Interviewer: The target is the BRCT domain of rat DNA repair protein XRCC1: ELGKILQGVVVVLSGFQNPFRSELRDKALELGAKYRPDWTPDSTHLICAFANTPKYSQVLGLGGRIVRKEWVLDCYRMRRRLPSRRYLM

The starting antibody Fv, numbered sequentially along each chain, is: VH: QVQLVQSGAEVKKPGASVKVSCKAFGYTFISHNIHWVRQAPGQGLEWVGWINPELGITNYAQKFQGRVTMTRDTSISTAYMELSRLRSDDTAVYYCARTGGGWGGLAIWGQGTMVTVSS VL: DIQMTQSPSSVSASVGDRVTIACRASESIGNYLNWYQQRPGKAPQLLIYAASRLQSGVPSRFSGSGSGTDFTLTINSLQPEDFATYYCQQVGSLASTFGGGTKLEIK

Backbone model:
């Protein structure tokens, strides 16, 4: 079921501009993820456009998982959960 | 069960190096950062640094820059901390610890490794 | 590195008392603050993360509050097992730091 593919995932986005930012968020939500506008104690994944930014470094140090946008986009296109480790940045 | 098991106590002379190991059990090693924290006898906790085992990226406290190296071997689920040019005030128990979630809390601790630096 | 100041450095209290321990950061760290308990001869244990959230398995008599630079750990109705040293830790910058610790002793 599409809405359960990213069940348990809480995403934060960094480095994307609208309208693409909103489209990416909406796809993650449609896949069953939750969205936060900034990193929170319950956040699980940072979807990041660029490595080595202040947000990237902060989340890496906190122990969050940092992945490229293709993780969400590929899960959406293929209608299944793909291992996020293939998309780590 | 999740645990971190550290290498045994070390006695070193000033100027030497020490390498402490931290083997992870019961979880996916690459999924969590490993921190190193030391505690001199009768003193408080002092953060040394962290390593992300997946990427090998590290961050060290400024006081240890140039003297500490953190590495890992993912094939045996083991993290390492090497401290060089040892001096007597490096005498401490060295802990490894794993984050529990995405807010940097150190939820799982190793048993500690005593490193004694004396002439 | 961000400096963390804990006060008091020690406190004497009796079983059943309410104890408050303070931690101050040298610059704002939002809620990027964790608390640890260390019993003599043991490794530290995580009590509280994100300034106020209880770690799983920690008794509800422990609570944390504060944000920015000023933080408080409160122990309500002190129990014999709570006599230990308590540390705060900031994770608001890439280089983390611990406070100097507060030793809680039996009166």
């Amino acid at each position: 079921e599409l809405g359960k593919i990213l069940q348990g995932v809480v995403v934060v986005l960094s480095g994307f501009q609208n309208p693409f930012r909103s489209e990416l968020r909406d796809k993650a939500l449609e896949l069953g993820a939750k969205y936060r506008p900034d990193w929170t104690p319950d956040s699980t994944h940072l979807i990041c456009a660029f490595a080595n930014t202040p947000k990237y470094s902060q989340v890496l140090g906190l122990g969050g998982r940092i992945v490229r946008k293709e993780w969400v986009l590929d899960c959406y296109r293929m209608r299944r959960r793909l291992p996020s480790r293939r998309y780590l940045m | 069960q999740v645990q971190l098991v550290q290498s045994g106590a070390e006695v070193k002379k000033p100027g030497a190096s020490v390498k402490v190991s931290c083997k992870a059990f019961g979880y996916t090693f690459i999924s969590h950062n490993i921190h190193w924290v030391r505690q001199a006898p009768g003193q408080g906790l002092e953060w040394v640094g962290w390593i992300n085992p997946e990427l090998g990226i590290t961050n060290y406290a400024q006081k240890f820059q140039g003297r500490v190296t953190m590495t890992r071997d993912t094939s045996i689920s083991t993290a390492y901390m090497e401290l060089s040019r040892l001096r007597s005030d490096d005498t401490a128990v060295y802990y490894c610890a794993r984050t529990g979630g995405g807010w940097g809390g150190l939820a799982i601790w190793g048993q500690g490794t005593m490193v004694t630096v004396s002439s | 590195d961000i400096q963390m100041t804990q006060s008091p450095s020690s406190v004497s209290a009796s079983v059943g008392d309410r104890v408050t321990i303070a931690c101050r950061a040298s610059e704002s760290i939002g809620n990027y603050l964790n608390w640890y308990q260390q019993r003599p001869g043991k490794a530290p244990q995580l009590l509280i993360y994100a300034a106020s959230r209880l770690q799983s398995g920690v008794p509800s008599r422990f609570s944390g509050s504060g944000s920015g630079t000023d933080f408080t750990l409160t122990i309500n109705s002190l129990q014999p097992e709570d006599f230990a040293t308590y540390y705060c830790q900031q994770v608001g910058s890439l280089a983390s730091t611990f406070g100097g610790g507060t030793k809680l002793e039996i009166k």

Designer: All structures and binding outcomes here are a model's predictions, not measurements.

Interviewer: What happens in the first step, VH G101L+G104L?

Designer: In CDR-H3, G101 grazes target L62 and G63, while G104 makes a backbone-to-backbone hydrogen bond with target L62. With two leucines, predicted affinity decreases sharply. The model finds no reliable binding pose, perhaps because the loop needs glycine's small size or flexibility. The starting design stays the baseline.

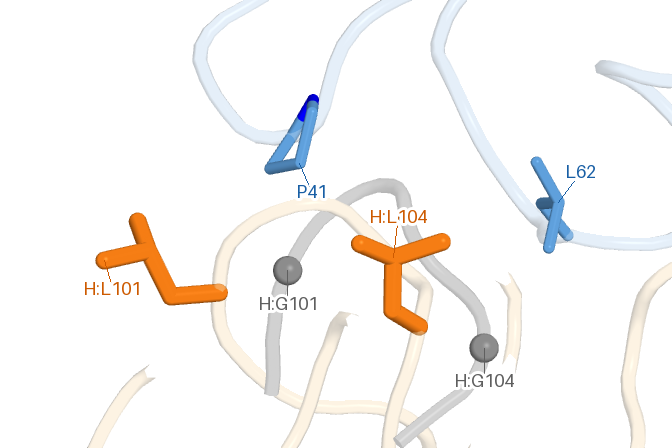
VH G101L+G104L near target P41 and L62, with old side chains gray, new ones orange and target residues blue. Here and below, any dashes link polar atoms that lie close in one sampled model; a bond that most other predictions lack is treated as absent in the text.

Interviewer: And VH S31N+W103Y?

Designer: S31 in CDR-H1 brushes target R65, and W103 in CDR-H3 rests against target W39, T40 and P41. The pair is computed to be unfavorable. VH N31 hydrogen-bonds to target R65 and VH Y103 keeps the tryptophan's partners. However, VL Y32 trades its hydrogen bond to target Q58 for packing, and VL R53 leaves target P41. Those losses may outweigh the gain.

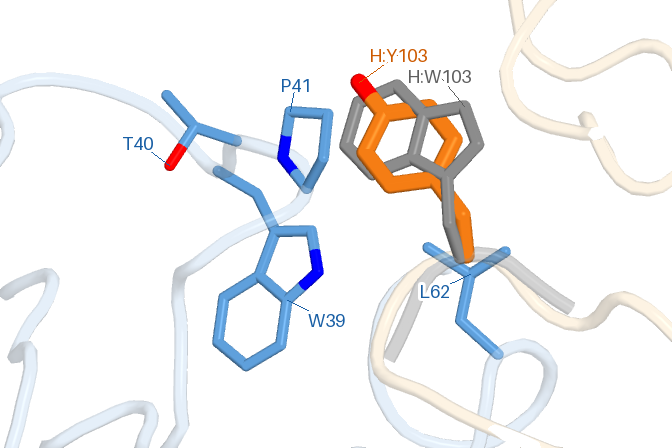
VH W103Y beside target W39, T40, P41 and L62.

Interviewer: What about VH I57R + VL Y32H?

Designer: I57 in CDR-H2 lies against target L60. Y32 in CDR-L1 hydrogen-bonds to target Q58 and contacts target L62. This variant is far less likely to bind, by the model. No dependable pose emerges, so I can only infer that arginine suits the nonpolar leucine poorly, or that histidine lacks tyrosine's reach.

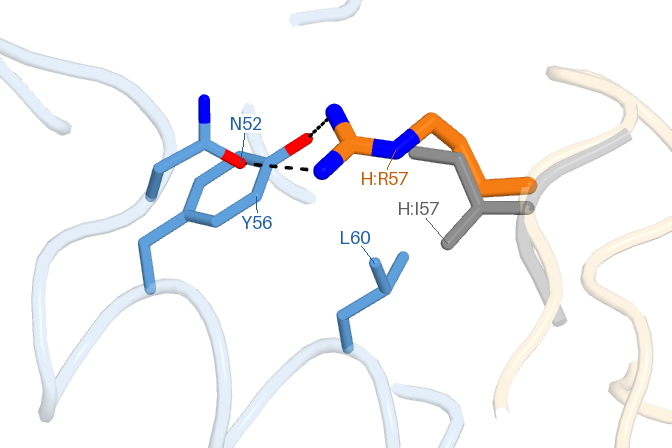
VH I57R with target N52, Y56 and L60.

Interviewer: How does VH G102R+G104V fare?

Designer: Both glycines hydrogen-bond through their backbones, G102 to target W39 and G104 to target L62. The replacements are expected to hurt. VH R102 bonds to the backbone of target S43 and touches target T44, while VH V104 has no stable contact. VH W103 takes over the bond to target L62 and VH E54 gains a salt bridge with target R65, but VL Y32 loses its hydrogen bond. The loop seems to settle into a poorer fit.

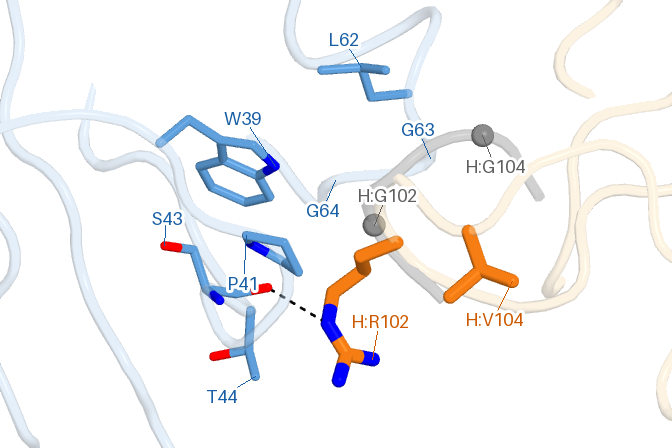
VH G102R+G104V among target W39, S43, T44 and L62.

Interviewer: What comes of VH N33S+W50L?

Designer: N33 in CDR-H1 hydrogen-bonds to the backbone of target L60, and W50 in CDR-H2 covers target L60 and G61. Predicted affinity decreases greatly, with no convincing pose. The smaller side chains probably fall short of that helix.

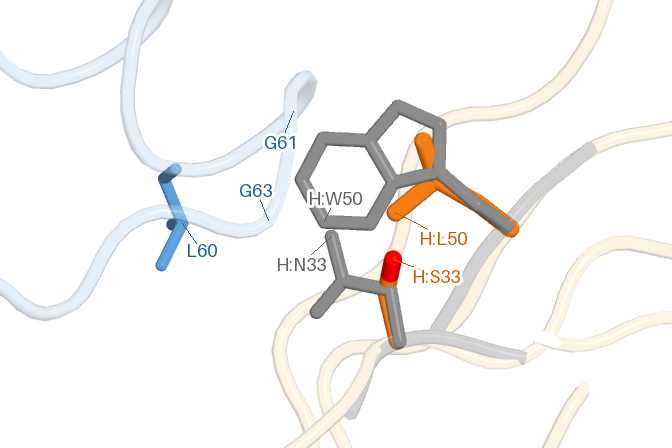
VH N33S+W50L overlaid on the baseline pose, near target L60, G61 and G63.

Interviewer: And VH E54R+W103F?

Designer: E54 in CDR-H2 leans on target L88, and W103 on target W39, T40 and P41. This design is more likely to bind, by the model, and becomes the baseline. Both new residues keep those partners, while VH N52 loses contact with target L60, so the contacts don't explain the gain. A compact, nonpolar ring may fit better, or the charge reversal may help, but the two can't be separated.

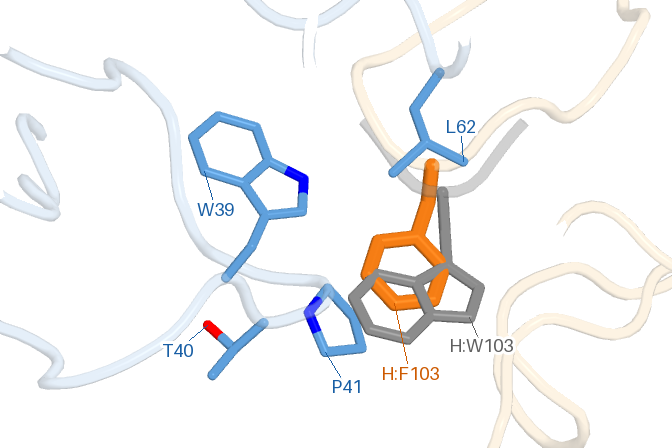
VH W103F alongside target W39, T40, P41 and L62.

Interviewer: From that baseline, what does VH G104Y + VL Y32E do?

Designer: The glycine bonds to the backbone of target L62, and the tyrosine engages target Q58 and L62. The change is computed to be highly unfavorable, and the model cannot place the antibody reliably. A ring may crowd the loop, and glutamate is likely a poor neighbor for leucine.

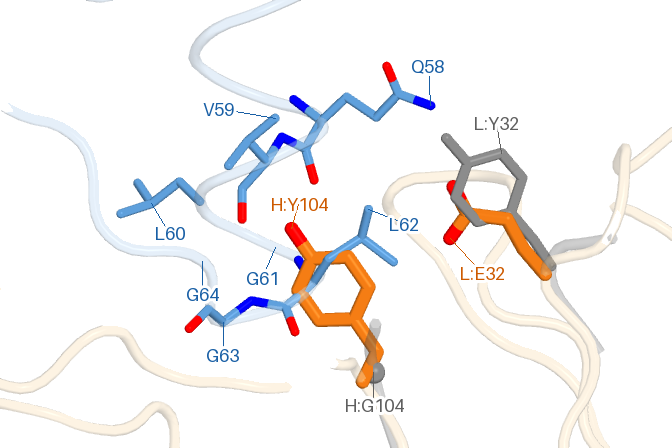
VH G104Y + VL Y32E overlaid on the baseline pose, along target Q58 through G64.

Interviewer: What about VH N33W+G101T?

Designer: N33 bonds to the backbone of target L60, while G101 skims target L62 and G63. These replacements are expected to hurt badly, and no trustworthy pose results. Tryptophan may be too bulky for the asparagine's spot, or branched threonine may strain CDR-H3.

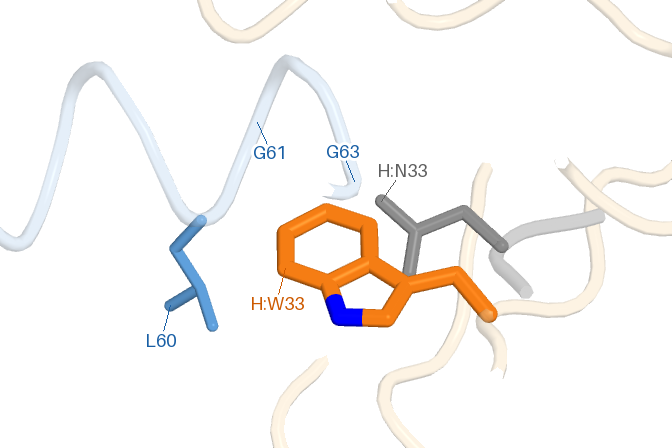
VH N33W near target L60, G61 and G63.

Interviewer: How about VH W50V+L55V?

Designer: Both CDR-H2 residues press against target L60, and W50 also covers target G61. Predicted affinity decreases steeply. There is no reliable pose to inspect, but valine, though nonpolar, is plausibly too short to preserve that packing.

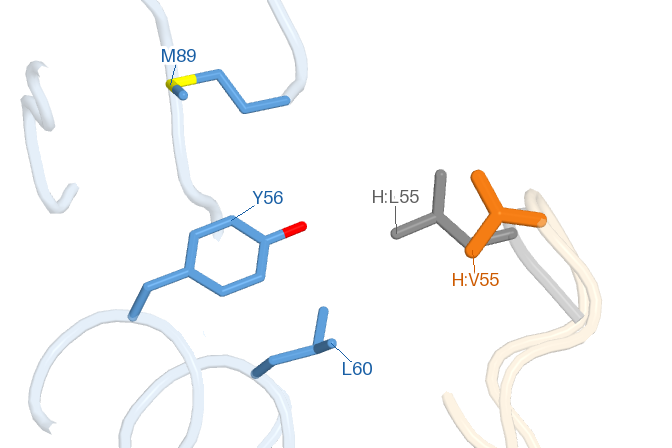
VH L55V overlaid on the baseline pose, with target Y56, L60 and M89.

Interviewer: And VH L55G + VL L94H?

Designer: VH L55 contacts target L60, and L94 in CDR-L3 contacts target S57. The variant is much less likely to bind, by the model. Neither new residue holds a lasting contact. VH N52 returns to target L60, apparently too little to make up for two leucines.

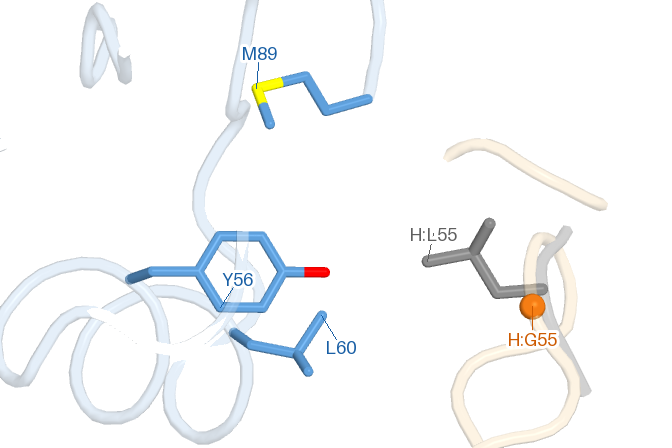
VH L55G beside target Y56, L60 and M89.

Interviewer: What does VH H35Y+W50Q give?

Designer: H35 in CDR-H1 only just reaches target G61, while W50 spans target L60 and G61. This step is computed to be strongly unfavorable. Both new residues hydrogen-bond to the backbone of target G61, and VH N33 gains contact with target G63. Yet VH Q50 packs against target G61 alone, missing L60. Polar groups must shed water to bond, so the new bonds probably don't repay the lost aromatic surface.

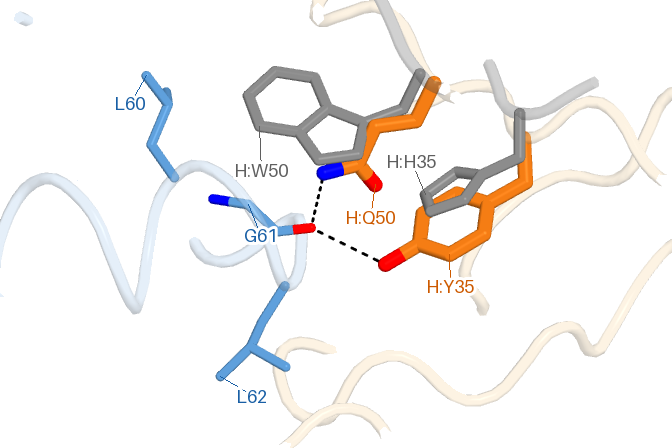
VH H35Y+W50Q with target L60, G61 and L62.

Interviewer: What of VH G104A + VL Y32L?

Designer: The glycine supplies the backbone bond to target L62, and the tyrosine touches that leucine while bonding to target Q58. Predicted affinity decreases by a wide margin. VH A104 keeps the bond and adds packing, but VL L32 scarcely reaches either partner, and VH F103 loses target W39. The missing tyrosine may be responsible, or the added methyl may nudge the loop.

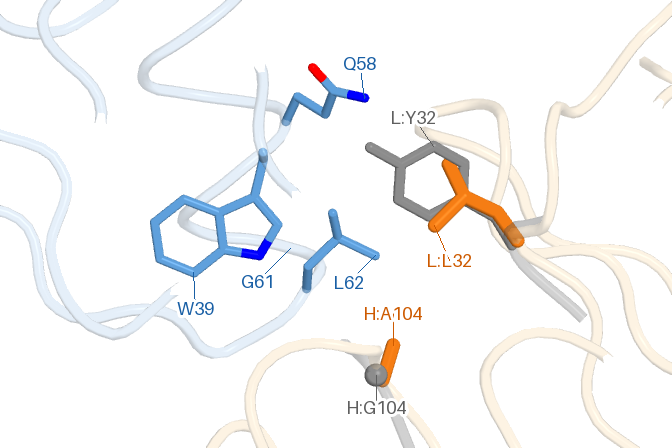
VH G104A + VL Y32L among target W39, Q58, G61 and L62.

Interviewer: And VH W50L+I57M?

Designer: Both original residues sit against target L60, with W50 extending over target G61. The pair is expected to hurt severely and yields no credible pose. Since both replacements are nonpolar, shape probably matters here as well as hydrophobicity.

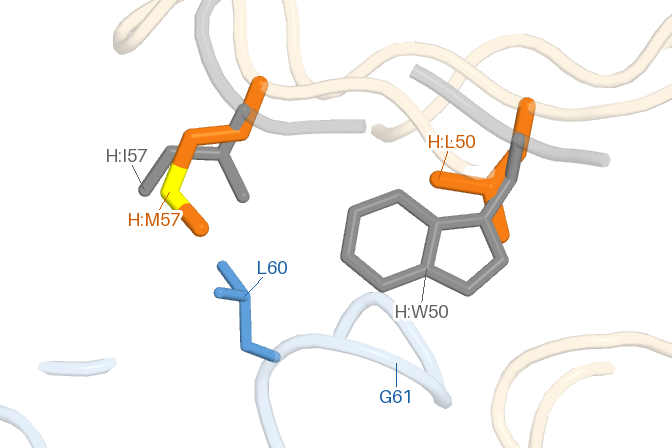
VH W50L+I57M overlaid on the baseline pose, by target L60 and G61.

Interviewer: How does VH I30T+S31D turn out?

Designer: Neither CDR-H1 residue consistently touches the target in the baseline. Predicted affinity increases, and both replacements carry forward. VH D31 forms a salt bridge with target R85, which VH T30 lightly touches. Charge pairing is the likeliest reason, although no variant isolates it.

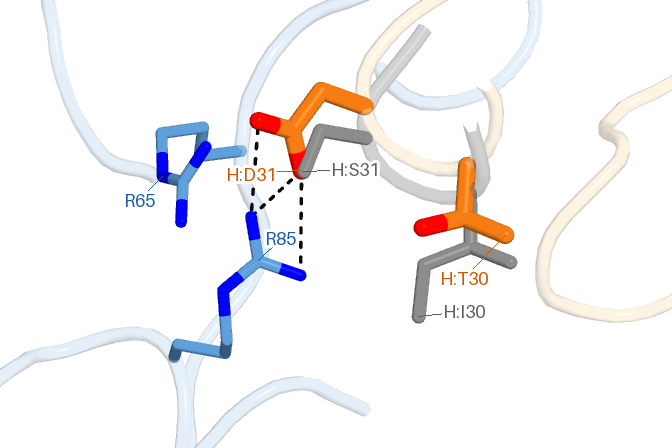
VH I30T+S31D near target R65 and R85.

Interviewer: What about VH T99V+G102S?

Designer: In CDR-H3, T99 grazes target L62 and G63, and the G102 backbone bonds to target W39. Predicted affinity is essentially unchanged, so the baseline stands. VH V99 keeps the faint contacts. VH S102 retains the bond, packs against target W39 and adds a hydrogen bond to the backbone of target S43, without evident benefit.

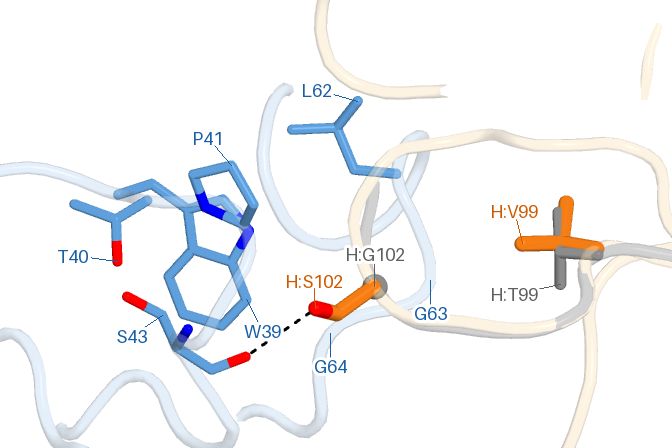
VH T99V+G102S with target W39, S43, L62 and G63.

Interviewer: Which design comes out best overall?

Designer: The one carrying VH I30T+S31D+E54R+W103F, with VL unchanged. By the model, it has a confident interface and is far more likely to bind than the start. Its sequence is: VH: QVQLVQSGAEVKKPGASVKVSCKAFGYTFTDHNIHWVRQAPGQGLEWVGWINPRLGITNYAQKFQGRVTMTRDTSISTAYMELSRLRSDDTAVYYCARTGGGFGGLAIWGQGTMVTVSS VL: DIQMTQSPSSVSASVGDRVTIACRASESIGNYLNWYQQRPGKAPQLLIYAASRLQSGVPSRFSGSGSGTDFTLTINSLQPEDFATYYCQQVGSLASTFGGGTKLEIK

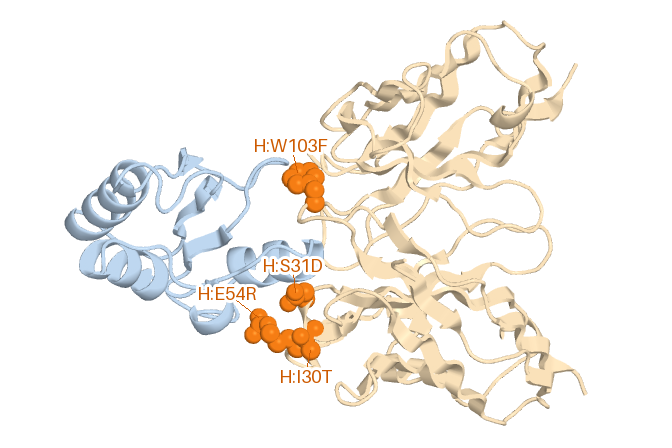
The whole final complex, target pale blue and binder pale orange, with side chains that differ from the start as orange spheres.

Interviewer: So what does this target want from a binder?

Designer: The predictions favor close packing around the target helix carrying L60, G61 and L62. That means a large aromatic at VH W50, nonpolar side chains at VH L55 and I57 and VL V91 and L94, and hydrogen bonds from VH N33 and VL Y32. In CDR-H3, they favor backbone bonds from VH G102 and G104, with VH F103 against the target's W39 to P41 loop. Serine appears tolerated at VH 102. The preferred design also pairs acidic VH D31 with target R85 and rests VH R54 on target L88.

Because the replacements come in pairs, lessons about single positions are inferences. Still, every variant replacing VH N33, W50, G101 or G104, or VL Y32, is computed to be unfavorable. The predictions argue against enlarging those two glycines, trimming the side chains around target L60, or trading that packing for extra hydrogen bonds.